User: Which surface of the KTSC domain-containing protein from Roseomonas is this nanobody to cover?

Target: MPQLNSSAIERIEHDPGSSLLAVWFRQESGRQRGPYLFQGVPRMLYEEFARSPSPGSFYNRRIKDRFRIAAWTDDPAGASLPGP

Starting nanobody: QVQLVESGGGSVQAGGSLRLSCAASGSTLSSYIMAWFRQAPGKGREGVAVIFGTITDYDAVKGRFTISQDNAKNTLYLQMNSLKPEDTAMYYCAATVVDLSGSVRRPRYDADYWGQGTQVTVSS

Predicted starting complex, target first:
């Protein structure tokens, strides 16, 4: 059975000046992963994300694999994005 | 090309506070993902805090450290409260170019530009 809360969105932030979206995930272990920094995310899309009643679904439909990723993760080079 | 110079390190008793500063020249800090790293004797270098614009994050267990930057002074800060002996380390200011080659994924403990470091020693 898939565990949606295992990839639940813990926190999102947006920097309007650079259009960077930051996303933090909570793993099944309770360990936080992130931030994953997505480039070129419009402020309006971030606001839709922030008010979404289903953040995990929103992420998979509108964010995941739609924007170039920059910056540090917990996993050096080659790490896959977390998914549901 | 940015040059980074840390200051504010020193010796302090456990429970004390220090504020580290990182003065930047050659470029504006707002163009970089800025970070503090630390390296204790005999250990690998580890990330402590990161800031870009309004986005911050910490590799802190208890929320004792606060990263900030003053773009008008082109200076990065790390406020360190409730210091413990395990916080003893060389602290480095670091900068990473966001768009250097597009979607470049960087090792968590690496950056494009580094300061020389400032020592923090916490005695019990």

Model: The site spans several strands and their neighbouring loops, mixing hydrophobic and charged residues. All structures and outcomes here are computed predictions, not measurements. The starting nanobody has no reliable placement on the target. Residues are numbered sequentially along each chain, without an antibody scheme.

User: What does Phe52Val do in the binder's CDR2?

Model: Predicted binding is about the same, so the change is dropped. The smaller valine rests against target Trp72, but the start offers no dependable contacts for comparison.

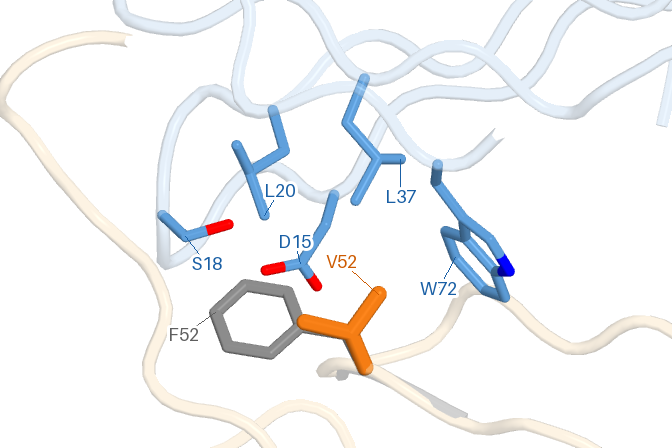
Phe52Val, with the old side chain gray, the new one orange, and target residues including Leu20 and Trp72 blue. Dashes in these pictures mark polar contacts in a single prediction; the text counts only contacts that most of the models share.

User: And Ile55Phe + Arg105Asn + Arg108Leu?

Model: This is a poorer predicted binder than the start. It enlarges a CDR2 side chain and removes two positive charges from CDR3. Neither design settles into a clear pose, so contacts cannot explain the decline.

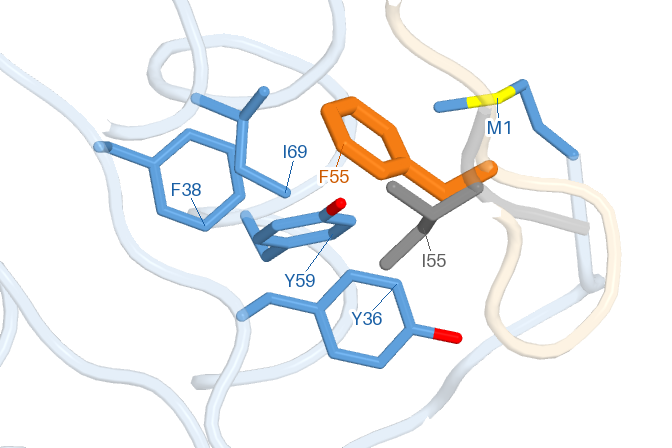
Ile55Phe near target Tyr36, Phe38 and Tyr59, with the old binder laid onto the new pose.

User: How about Thr54Ser in CDR2?

Model: The modelled interface holds level, and threonine stays. Serine, which retains the hydroxyl, hydrogen-bonds to target Asp15 and the backbone of target His14, without any overall gain on the unplaced start.

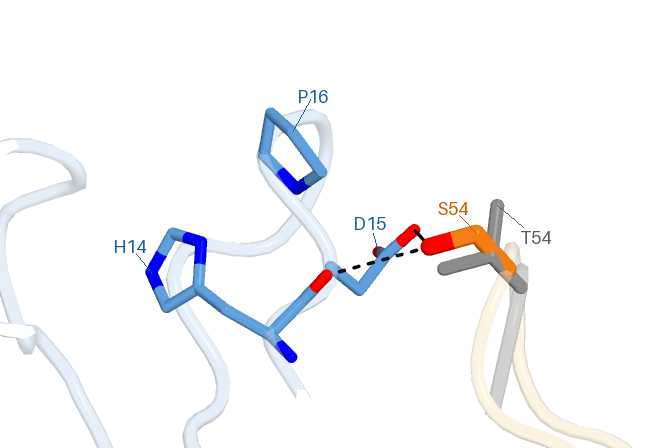
Thr54Ser beside target His14, Asp15 and Pro16.

User: What about Thr54Ser + Asp57Asn + Thr96Phe?

Model: The modelled interface deteriorates, and placement remains uncertain. Since the serine alone is neutral, the likely cost lies in removing CDR2's charge at 57, adding CDR3 bulk at 96, or the combination.

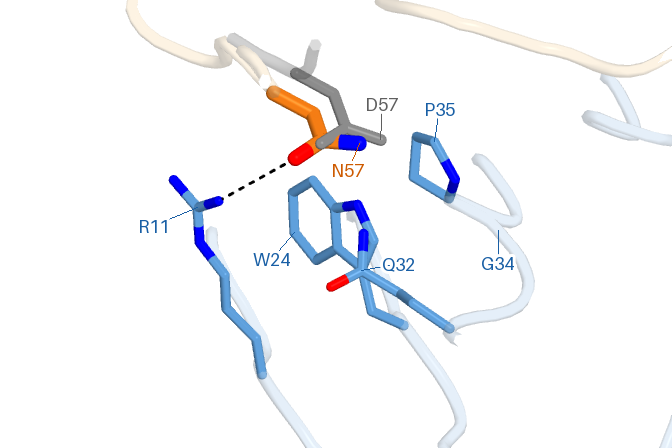
Asp57Asn with target Arg11, Trp24 and Pro35.

User: How does Ala111Leu fare?

Model: It gives a poorer predicted binder, leaving the start as the best design so far. There is no trustworthy pose to show why extra bulk late in CDR3 hurts.

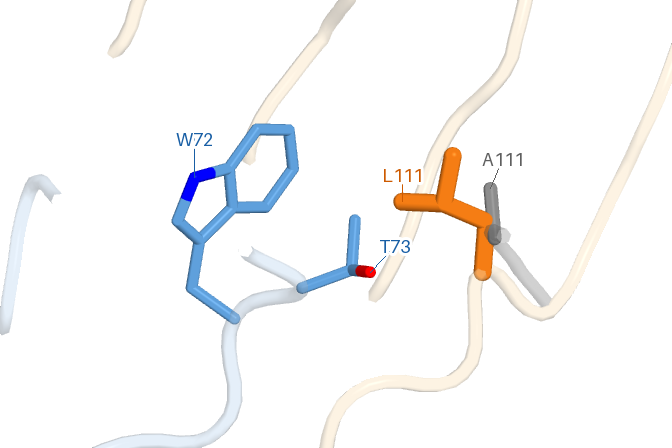
Ala111Leu near target Trp72 and Thr73, with the old binder laid onto the new pose.

User: And Val98Ser, in the same loop?

Model: Predicted binding hardly moves, so valine remains. The small polar serine only grazes target Gln39.

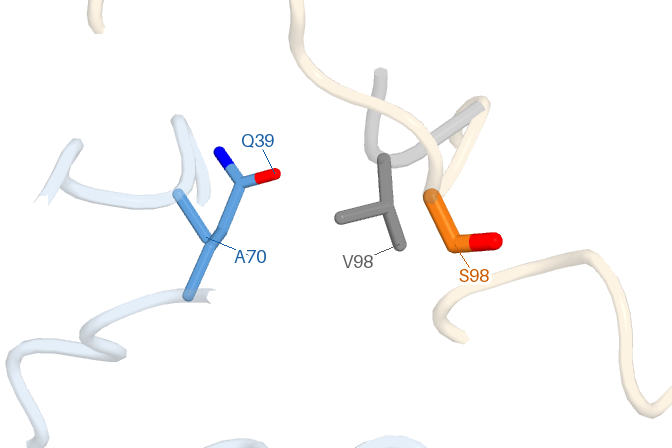
Val98Ser with target Gln39 and Ala70.

User: What happens with Arg105Phe?

Model: This is a better predicted binder and becomes the best design so far. A defined pose appears, with the backbone of binder Phe105 hydrogen-bonded to the backbones of target Ala71 and Thr73. The ring makes none of these bonds, so replacing the flexible, charged arginine may help indirectly, letting CDR3 lie along the target loop.

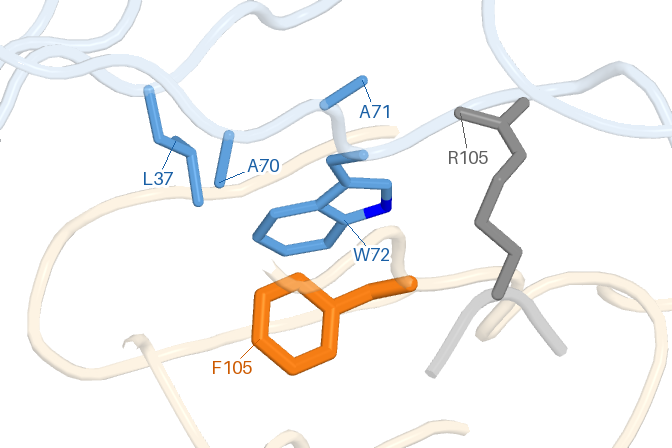
Arg105Phe near target Ala70, Ala71 and Trp72, with the old binder laid onto the new pose.

User: Building on that, what does Phe52His + Thr54Ile + Arg106Met do?

Model: The modelled interface deteriorates sharply, and the changes are discarded. Beforehand, binder Phe52 lies against target Leu20 and Trp72, binder Thr54 hydrogen-bonds to target His14 and Asp15, and binder Arg106 skims the target loop around Asp75. Afterwards there is no reliable pose. A more polar ring at 52 and a missing hydroxyl at 54 are plausible causes, though neither is isolated.

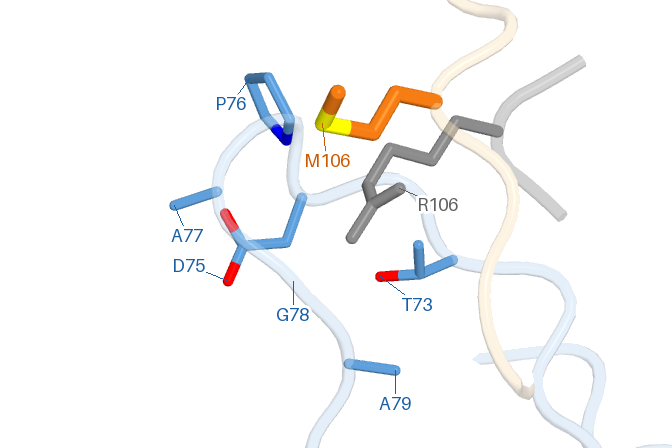
Arg106Met near target Thr73, Asp75 and Pro76, with the variant laid onto the earlier design's pose.

User: What comes of Val50Trp + Phe105Tyr?

Model: The modelled interface improves, and both changes carry forward. In CDR2, Val50 touches only target Trp72, whereas the broader tryptophan also reaches target Pro35. Binder Tyr105 keeps the backbone bonds and adds packing against that same Trp72. Surrounding it with aromatic rings seems favorable, but the round cannot divide the credit.

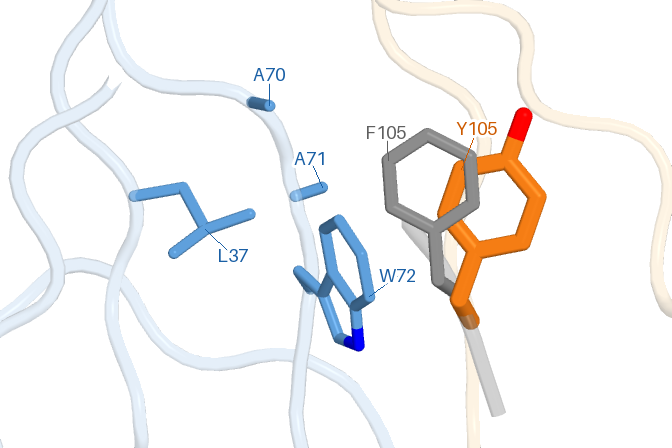
Phe105Tyr with target Leu37, Ala71 and Trp72.

User: And Ile55Leu + Val104Met?

Model: Predicted binding is essentially unchanged, so neither is adopted. Binder Ile55 contacts target Asp15, Ala22 and Trp24; leucine trades Trp24 for Glu13, His14 and Leu20. Binder Met104 rests on target Thr73, where valine only brushes Ala71 and Ala79. Binder Thr56 loses its backbone bond to target Glu13, perhaps cancelling the added packing.

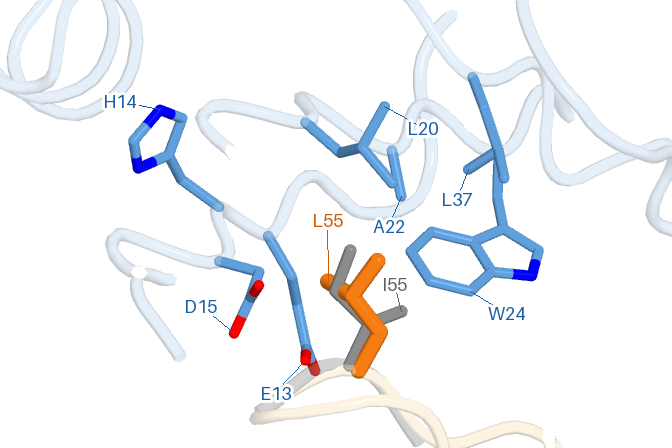
Ile55Leu among target Glu13, His14, Asp15, Ala22 and Trp24.

User: What does Arg106Asn do?

Model: The modelled interface comes out about even, and arginine stays. Asparagine replaces glancing loop contacts with packing on target Trp72. Binder Ser103 and Val104 gain contacts along target Ala71 to Thr73, but binder Ser101 loses its backbone bond to target Arg68, suggesting a redistribution of CDR3's hold.

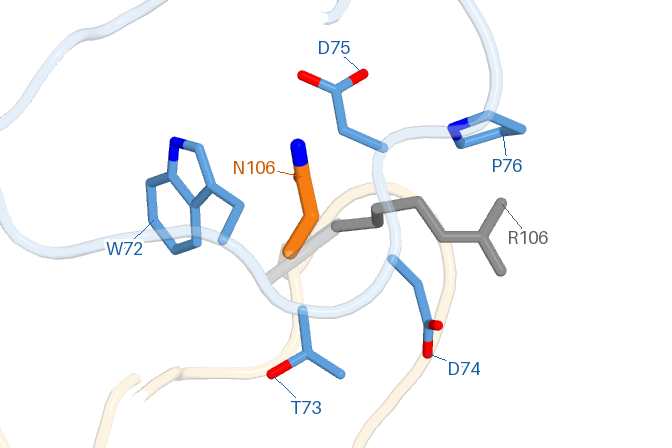
Arg106Asn beside the target loop from Trp72 to Pro76.

User: How about Ile55Leu + Val98Leu + Pro107Asn?

Model: Together they make a better predicted binder, now the best design so far. Binder Leu55 again leaves target Trp24 and reaches Glu13 and His14. Binder Leu98 meets the hydrophobic target residues Leu37 and Ala70, where the shorter valine has no steady contact. Binder Asn107, like the proline, only skirts the target.

The pose also shifts. Binder Gly102 gains a hydrogen bond to target Gln39, and binder Ser103 and Val104 bond to the backbone of target Ile69. Binder Thr56 and Leu100 lose bonds to target Glu13 and Gln39, and binder Tyr109 leaves target Pro76. No single change can claim the gain.

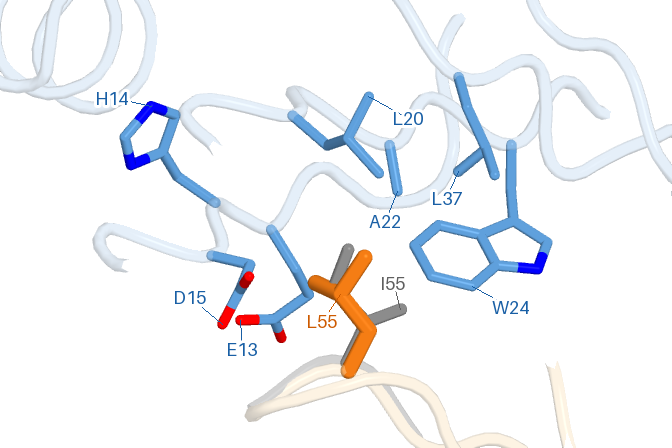
Ile55Leu with target Glu13, His14, Asp15 and Ala22.

User: What follows from Leu55Phe + Gly102Asn + Tyr105Phe?

Model: The result is a poorer predicted binder, which is set aside. Binder Phe55 spreads onto target Leu20 and Leu37, but binder Phe105 keeps only target Ala71, losing Ile69. Binder Asn102 lacks glycine's backbone bond to target Gln39, which binder Leu100 takes up, and binder Asp57 stops packing on target Trp24. Any of the three changes could be responsible.

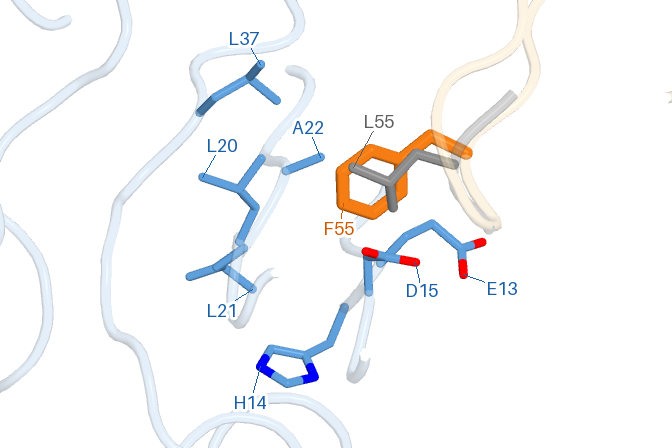
Leu55Phe among target Glu13, Leu20, Ala22 and Leu37.

User: And Ser101Asp in CDR3?

Model: The modelled interface improves, so aspartate is kept. Both residues bond through their backbone to target Arg68, and a negative charge plausibly suits that positive neighbour, although no salt bridge appears. Binder Gly102 switches its backbone bond from target Gln39 to Arg68, while binder Leu100 bonds to Gln39. There are apparent costs: binder Leu98 leaves target Leu37, binder Ser103 loses its bond to target Ile69, and binder Asp57 nears the like-charged target Asp74.

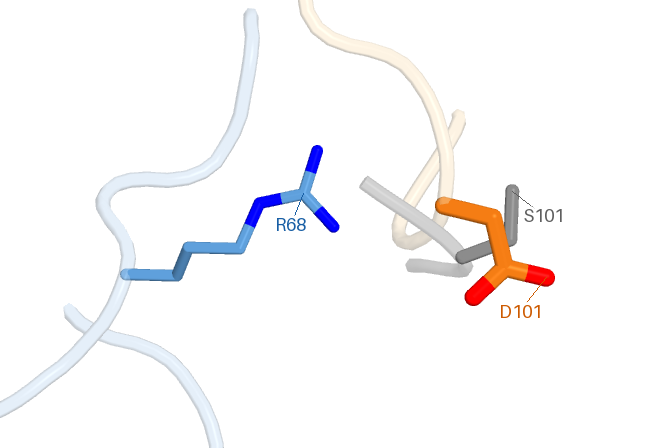
Ser101Asp beside target Arg68.

User: What about its neighbour, Gly102Ile?

Model: That is a poorer predicted binder, so glycine remains. The backbone bond to target Arg68 gives way to faint contact with Arg68 and Ile69. New packing of binder Arg108 and Tyr109 on target Thr73 and Asp74 does not compensate. Asparagine also loses the backbone bond here, suggesting that the loop needs glycine's small size or flexibility.

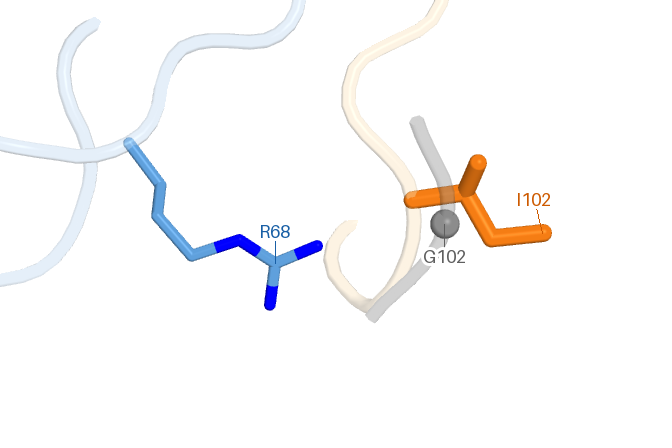
Gly102Ile beside target Arg68.

User: How does Phe52Leu fare?

Model: The modelled interface deteriorates, and phenylalanine stays. Its ring covers target Ser18 and Leu20, while leucine reaches only Leu20. Despite some new contacts elsewhere, binder Gly102 loses its bond to target Arg68 and binder Tyr105 leaves target Trp72. The ring probably helps hold this pose; valine's earlier neutral result comes against a start with no settled pose to lose.

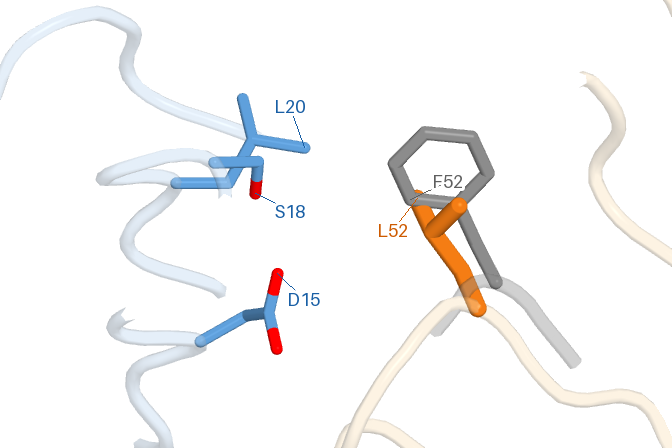
Phe52Leu with target Asp15, Ser18 and Leu20.

User: Which design is best overall?

Model: The one carrying Val50Trp + Ile55Leu + Val98Leu + Ser101Asp + Arg105Tyr + Pro107Asn. It is a far better predicted binder than the start, with a confidently modelled interface.

Final nanobody: QVQLVESGGGSVQAGGSLRLSCAASGSTLSSYIMAWFRQAPGKGREGVAWIFGTLTDYDAVKGRFTISQDNAKNTLYLQMNSLKPEDTAMYYCAATVLDLDGSVYRNRYDADYWGQGTQVTVSS

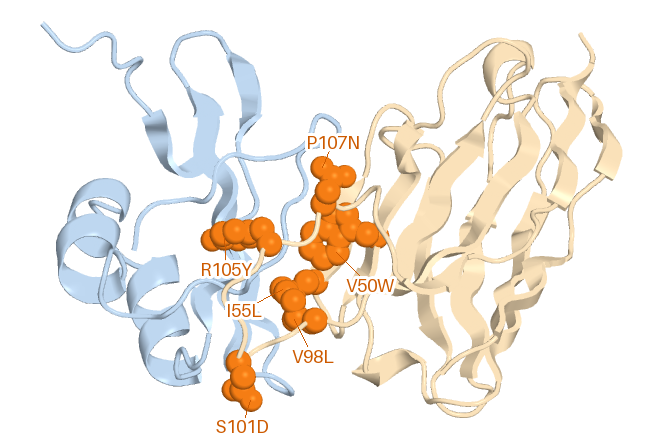
The whole final complex, with the target pale blue, the binder pale orange and side chains that differ from the start as orange spheres.

User: What does this target want from a binder?

Model: The predictions favor hydrophobic, largely aromatic cover for target Trp72, supplied by binder Ile33, Trp50 and Tyr105.

In CDR2, they favor phenylalanine at 52 against target Ser18 and Leu20, a small hydroxyl side chain at 54 for target His14 and Asp15, and an aliphatic one at 55 over target Ala22. Binder Asp57 forms a salt bridge with target Arg11 and a hydrogen bond with target Trp24.

CDR3 works largely through its backbone: binder residues 100 to 102 bond to target Gln39 and Arg68, with aspartate preferred at 101 and glycine at 102. Binder Arg106 and Arg108 pair with the target backbone around Thr73, and Arg108 adds a salt bridge to target Asp74.

The predictions argue against bulk at binder positions 102 and 111, leucine at 52 and arginine at 105. Phenylalanine at 55 and removing the charges at 57 or 108 are also suspect, though these appear only alongside other changes.